Researcher: The target is the bacterial phosphocarrier protein HPr: MRRCEVVIRKAVGLHARPAADFVRKAERFKSKVRLAKDGVWVNGKSILSILTLAAENGSVVVLEVKGEDEKEAFEALKAKLEDDT

The starting nanobody, numbered sequentially like the target, is: QWQLVESGGGLVQAGGSLRLSCTASGRTQLVIADGWYRQTAGNEREWVAFIFRNPPDRYADSVKGRFTISRDNAKNTVYLQMNSLKPEDTAVYYCARAVGYRGEGEVFEYWGQGTPVTVSS

Modeller: All structures and binding effects described here are computed predictions, not laboratory measurements.

Researcher: Does D34Y, in the nanobody's CDR1, leave HPr bound more firmly than the starting design does?

Modeller: No, less firmly, by prediction. Aspartate and tyrosine both only graze HPr L48, so the contacts don't explain the loss. The starting design remains the reference, the best so far and the base for the next step.

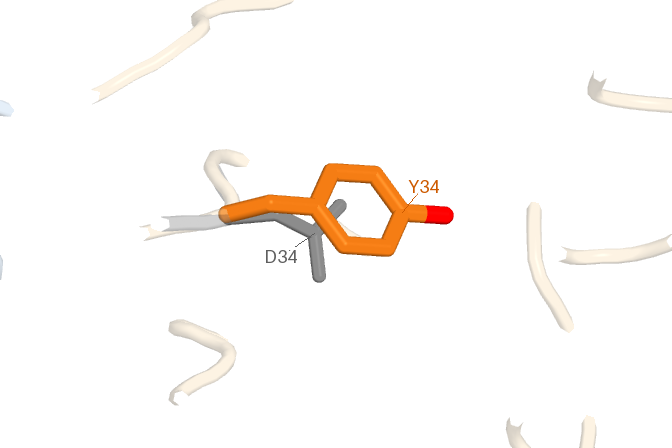
D34Y, with the old side chain gray and the new one orange; target residues, otherwise blue, are too distant to appear. The close-ups each come from a single predicted structure, whose polar contacts are dashed; only those that persist from model to model count as bonds in the text.

Researcher: How would you characterise the effect of G103R, in CDR3?

Modeller: Unfavourable: predicted binding suffers. The glycine brushes HPr V40, while arginine finds no lasting partner. Glycine's flexibility may suit this version of the loop, and it stays.

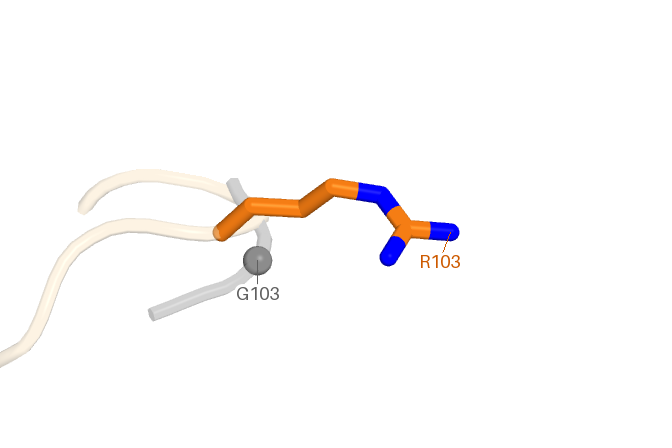
G103R, with no HPr residue near enough to draw.

Researcher: Does G105N, further along CDR3, compromise recognition of HPr?

Modeller: No, modelled recognition improves. Glycine makes backbone-to-backbone hydrogen bonds with HPr G39 and W41, and asparagine keeps only the bond to W41, on a target strand. That doesn't explain a gain, though a less flexible residue might steady the pairing. G105N joins the reference.

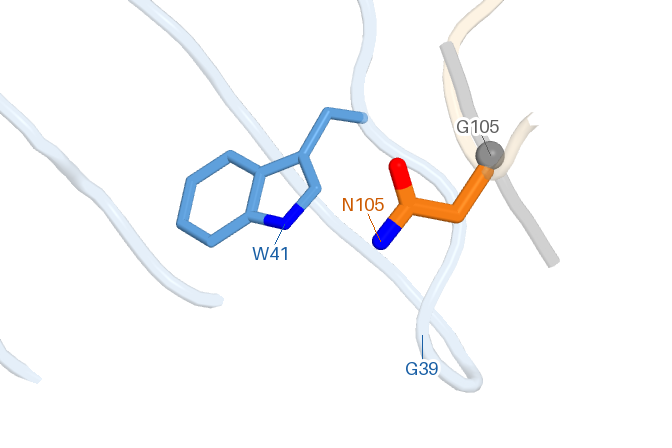
G105N beside HPr G39 and W41.

Researcher: Does binding rise after F52T and R58Y in CDR2, with N105D in CDR3?

Modeller: No, it is predicted to fall sharply. Binder F52 rests against HPr L51 and T52, whereas the smaller threonine hardly reaches L51. Tyrosine, like arginine, lies against HPr H15. Binder D105 loses the backbone bond to HPr W41, and binder E106 stops packing there. Either weakened patch could matter, and the reference stands.

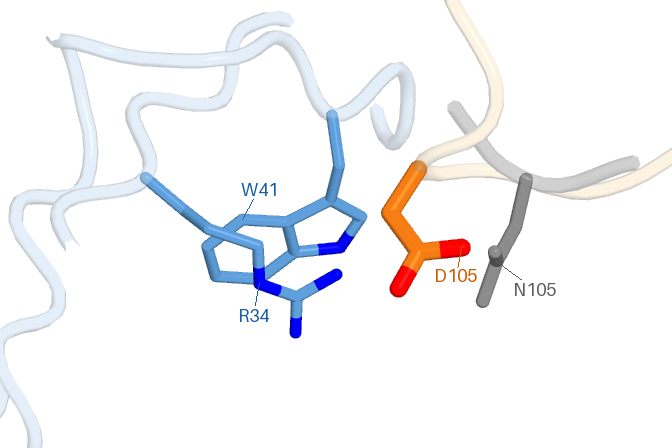
N105D near HPr R34 and W41, with the old binder laid onto the new pose.

Researcher: Would a CDR3 variant with R97G, A98D and E109D bind more weakly or more strongly?

Modeller: Much more weakly, the prediction suggests, and it has no reliable placement. In the reference, R97 grazes HPr L48, A98 packs against that leucine, and E109 hydrogen-bonds to HPr S46 and S49. Burying aspartate beside a leucine could be costly, but this step doesn't isolate it. None is kept.

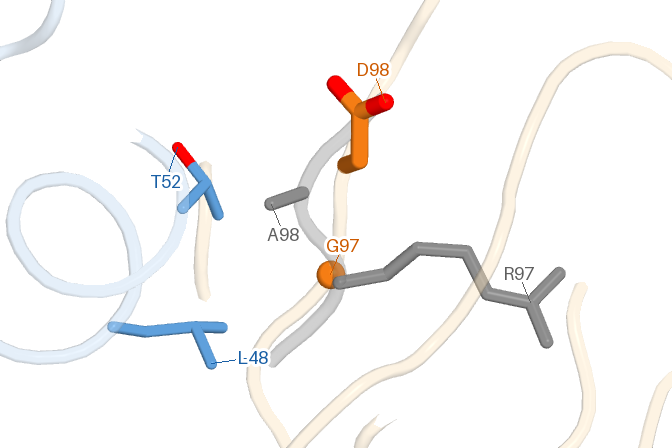
A98D and R97G near HPr L48 and T52, overlaid on the earlier pose.

Researcher: Do F50W and R58L in CDR2, plus E106L in CDR3, leave HPr held more firmly?

Modeller: No, far less firmly in the model, so all are dropped. The reference's F50 nestles against HPr's helical I47, L48 and L51, while its R58 meets HPr H15 and its E106 meets HPr W41. Tryptophan may crowd the hydrophobic patch, but without a trustworthy pose the new contacts are unknown.

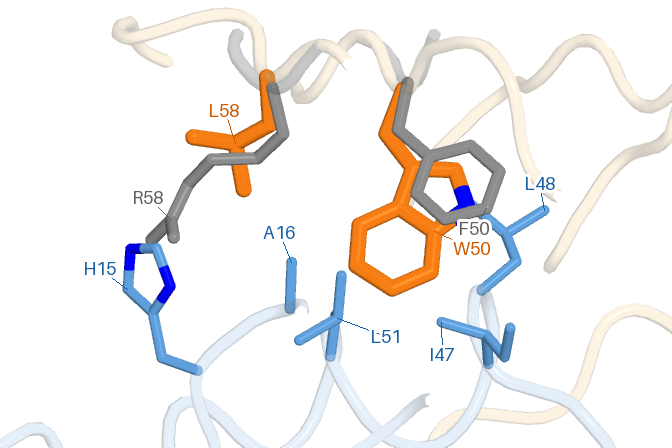
F50W and R58L near HPr H15, A16, I47, L48 and L51, overlaid on the earlier pose.

Researcher: What is the effect of I32E, in CDR1?

Modeller: Neutral: predicted binding is about the same. Both side chains lean on HPr T52, perhaps at a spot open enough to keep the charge in water. The reference retains isoleucine.

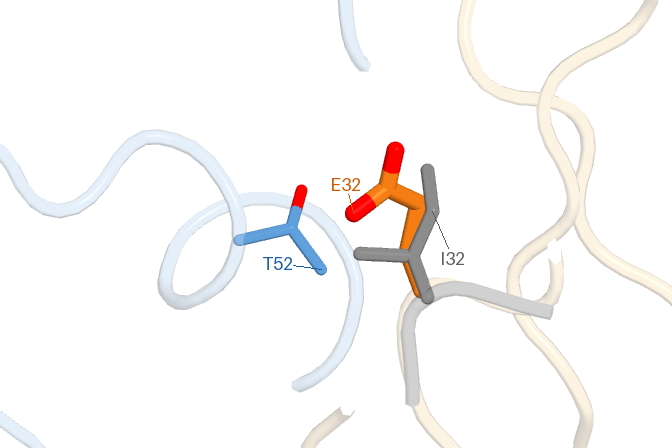
I32E beside HPr T52.

Researcher: Does G35M in CDR1, with V107M and E109H in CDR3, compromise recognition?

Modeller: Yes, predicted recognition is badly compromised, and the pose is uncertain. Binder G35 sits just within reach of HPr L48, binder V107 pairs with HPr W41's backbone and touches V42, and binder E109 bonds to HPr S46 and S49. Bulkier replacements may not fit, and none carries forward.

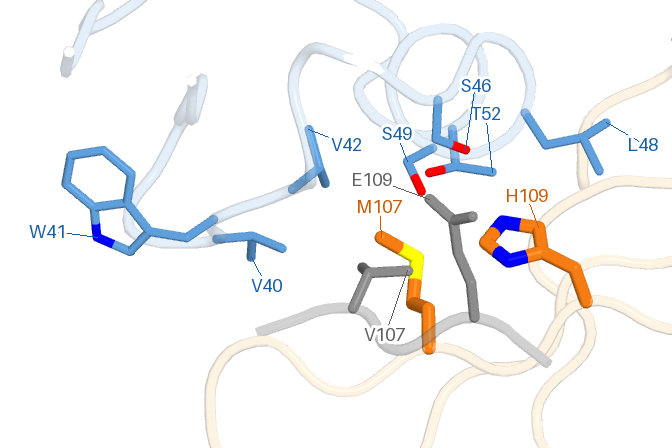
V107M and E109H with HPr V40, W41, V42, S46, L48, S49 and T52.

Researcher: Does binding rise after R58Q, in CDR2?

Modeller: No, computed binding stays roughly flat. Glutamine trades packing against HPr H15 for packing against A16 and a hydrogen bond to its backbone, while binder F52 loses touch with HPr T52. These changes may cancel, and the reference is unchanged.

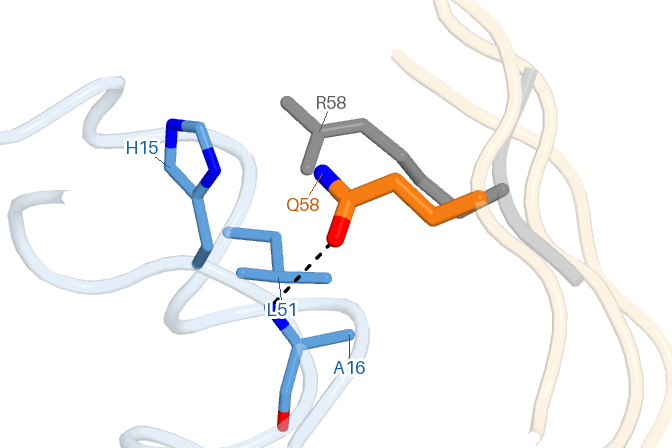
R58Q with HPr H15, A16 and L51.

Researcher: Would L30I in CDR1, with F52L and R58E in CDR2, make binding weaker or stronger?

Modeller: Stronger, by prediction. Binder E58 packs against HPr H15 and A16, hydrogen-bonding to the histidine and the alanine's backbone. Binder L52 keeps HPr L51 but not T52, position 30 still has no steady contact, and binder E109 loses its bond to HPr S49. A carboxylate suits the backbone amides near a helix's start, so R58E plausibly helps, though it isn't isolated. All three enter the reference.

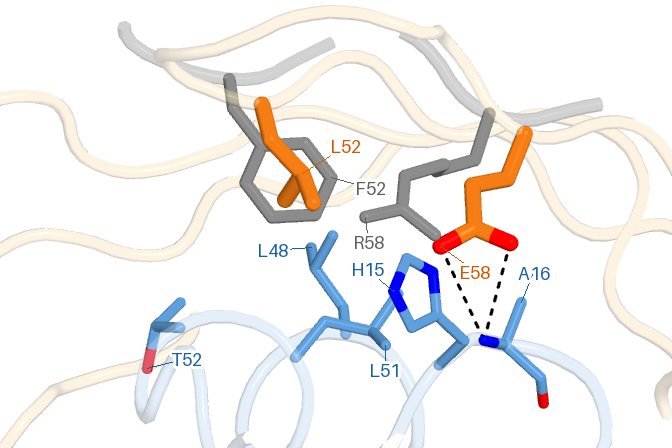
R58E and F52L with HPr H15, A16, L48, L51 and T52.

Researcher: Is HPr bound more firmly with V31P, D57L and E109D, one in each CDR?

Modeller: No, the expected hold is far weaker, with no dependable pose. Binder V31 and D57 have no regular target partners, and E109 bonds to HPr S46. Those contacts don't reveal the cause. The reference stays.

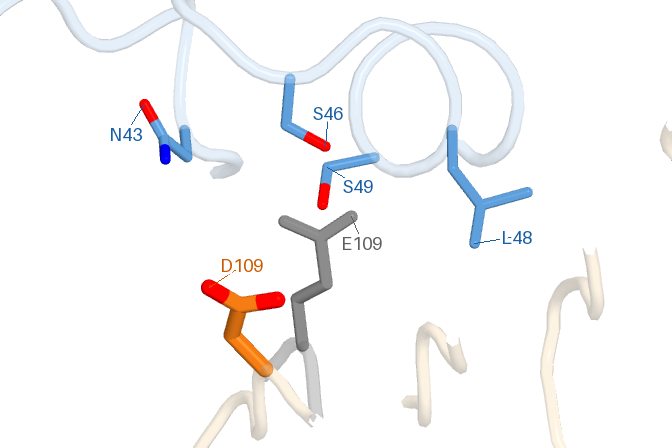
E109D near HPr N43, S46, L48 and S49, overlaid on the earlier pose.

Researcher: How does E109D fare alongside I32L in CDR1 and P56K in CDR2?

Modeller: Neutrally: modelled binding is essentially unaltered. Leucine meets HPr T52 as isoleucine does, position 56 remains without steady contact, and the shorter aspartate still bonds to HPr S46. E109D thus seems tolerable in this company, but none is adopted.

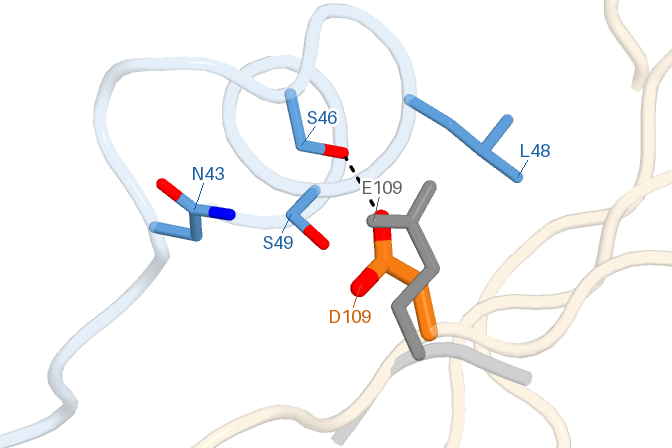
E109D with HPr N43, S46, L48 and S49.

Researcher: Does L52I in CDR2, with R97K and N105Y in CDR3, compromise recognition?

Modeller: Yes, severely, according to the prediction. The original residues respectively pack against HPr L51, skim L48 and bond to W41's backbone. A bulky tyrosine might upset that pairing, but the variant can't be placed reliably enough to tell. It is set aside.

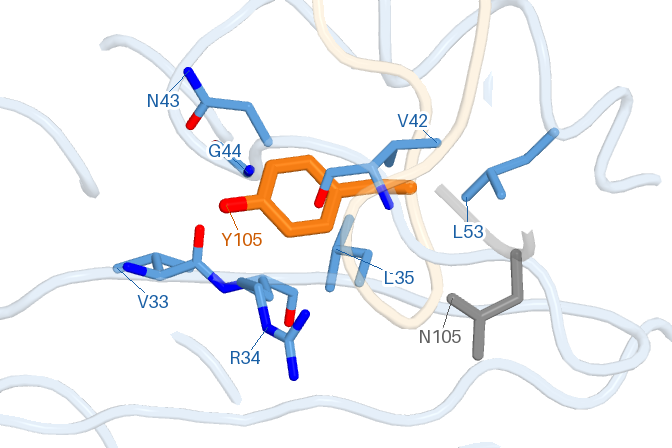
N105Y with HPr residues including R34, V42 and N43, overlaid on the earlier pose.

Researcher: Does binding rise after A33V in CDR1, with R97N and E109P in CDR3?

Modeller: No, predicted binding falls steeply. Valine extends alanine's contact with HPr L48 to L51 and T52, binder V107 also reaches HPr T52, and position 97 still grazes HPr L48. Proline, however, loses the bond to HPr S46 and may distort the loop. The reference holds despite the variant's added packing.

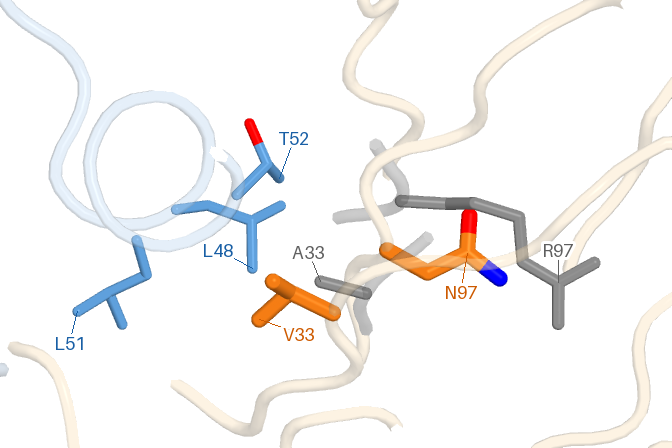
A33V and R97N with HPr L48, L51 and T52.

Researcher: Would the CDR1 mutation G35E alone weaken or strengthen binding?

Modeller: Weaken it greatly, the model suggests, leaving no credible pose. Glycine lies at the fringe of HPr L48, where a long, charged side chain may lack both room and water. Glycine stays.

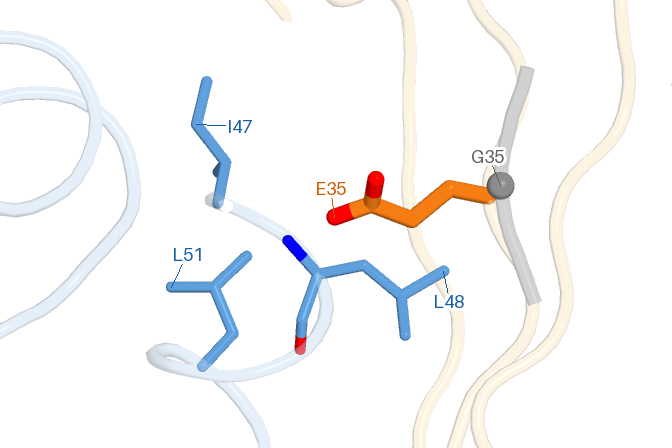
G35E with HPr I47, L48 and L51.

Researcher: Does E106R, in CDR3, give a firmer hold than the reference?

Modeller: No, a far looser one is predicted. Glutamate forms a salt bridge with HPr R34. Arginine would presumably turn that attraction into repulsion, although the variant's placement is unresolved. Glutamate is retained.

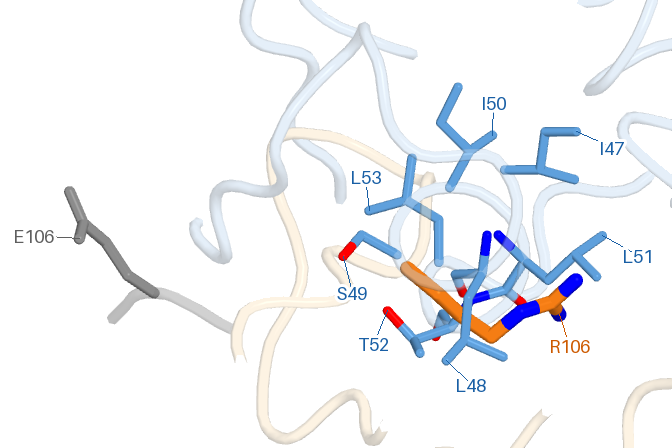
E106R with HPr I47 through L53, overlaid on the earlier pose.

Researcher: How would you characterise D34E, F50Y and V107I, one in each CDR?

Modeller: Very unfavourable for computed binding. Position 34 still skims HPr L48. Tyrosine keeps phenylalanine's partners and adds HPr A16, while isoleucine keeps valine's and adds HPr V40. The contacts don't explain the drop, though burying tyrosine's hydroxyl might. None is kept.

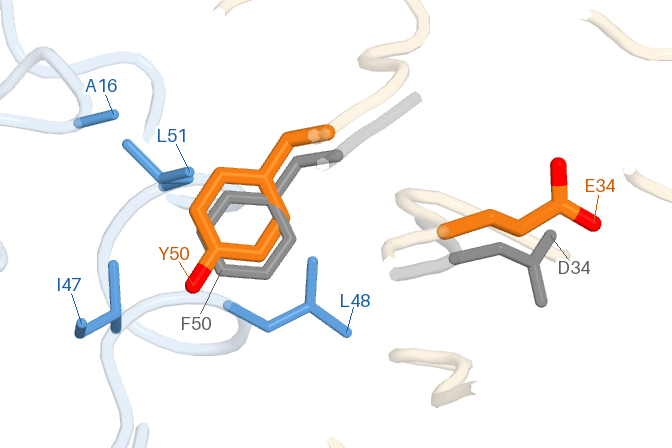
F50Y and D34E with HPr A16, I47, L48 and L51.

Researcher: Does V31P in CDR1, with G100L and G103R in CDR3, compromise recognition?

Modeller: No, predicted recognition improves, and all three join the reference. Binder L100 gains a glancing contact with HPr V40, while positions 31 and 103 have no stable partner before or after. That explains little, so loop shape may matter. G103R alone does worse on the starting design, suggesting that context matters or its companions outweigh it.

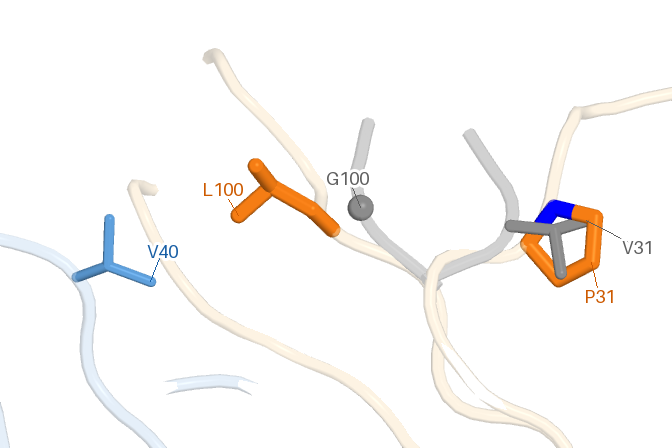
G100L and V31P with HPr V40.

Researcher: Does binding rise after I32L, A33F and D34E, all in CDR1?

Modeller: No, it falls a long way in the prediction. Positions 32 and 34 keep their contacts, while phenylalanine spreads beyond HPr L48 onto L51 and T52. Binder V107 gains HPr T52, but binder L52 loses HPr L51. The ring may wedge the surfaces apart, though its effect isn't isolated. The reference stands.

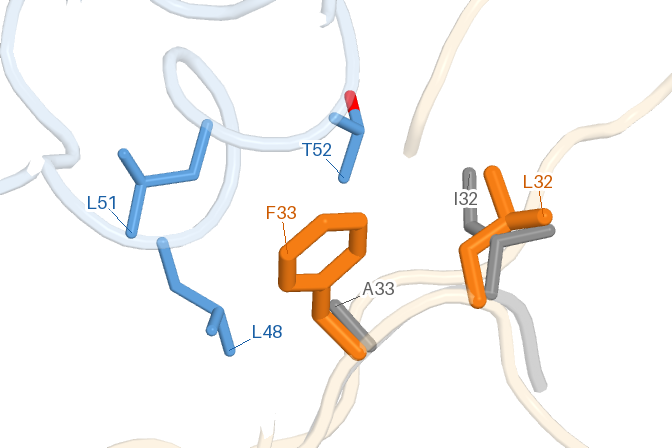
A33F and I32L with HPr L48, L51 and T52.

Researcher: Which design is best overall?

Modeller: The one carrying L30I, V31P, F52L, R58E, G100L, G103R and G105N, predicted to bind far better than the start, with a confidently modelled interface: QWQLVESGGGLVQAGGSLRLSCTASGRTQIPIADGWYRQTAGNEREWVAFILRNPPDEYADSVKGRFTISRDNAKNTVYLQMNSLKPEDTAVYYCARAVLYRRENEVFEYWGQGTPVTVSS

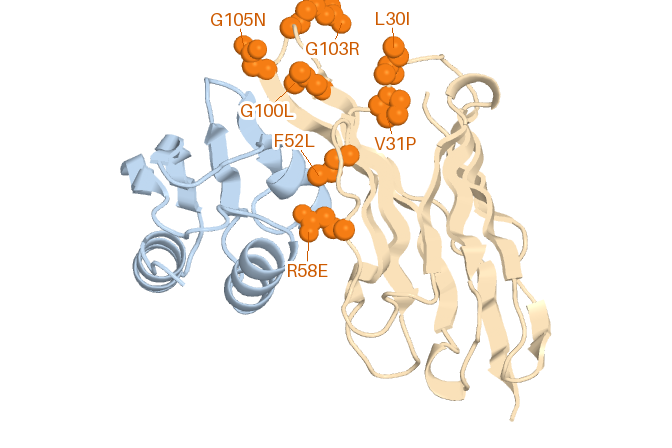
The final complex, with HPr pale blue, the nanobody pale orange and side chains that differ from the start as orange spheres.

Researcher: What does HPr want from a binder?

Modeller: The predictions favour a snug hydrophobic cover for HPr I47, L48 and L51: aromatic binder W47 and F50, leucine at 52, and small A33 and A98, with binder Y37 bonding to HPr L48's backbone. Binder N105 and V107 pair with the backbone of HPr W41. Acidic binder residues suit the surroundings: E58 meets HPr H15, D61 meets HPr R17, E106 meets HPr R34, and E109 meets HPr S46. Binder position 32 is tolerant.

They disfavour reversing binder E106's charge or putting tyrosine at 34 or glutamate at 35. From combined mutations only, they also caution against enlarging binder positions 33 and 50, or losing the hydrogen bonds at 105 and 109, even when packing is gained elsewhere.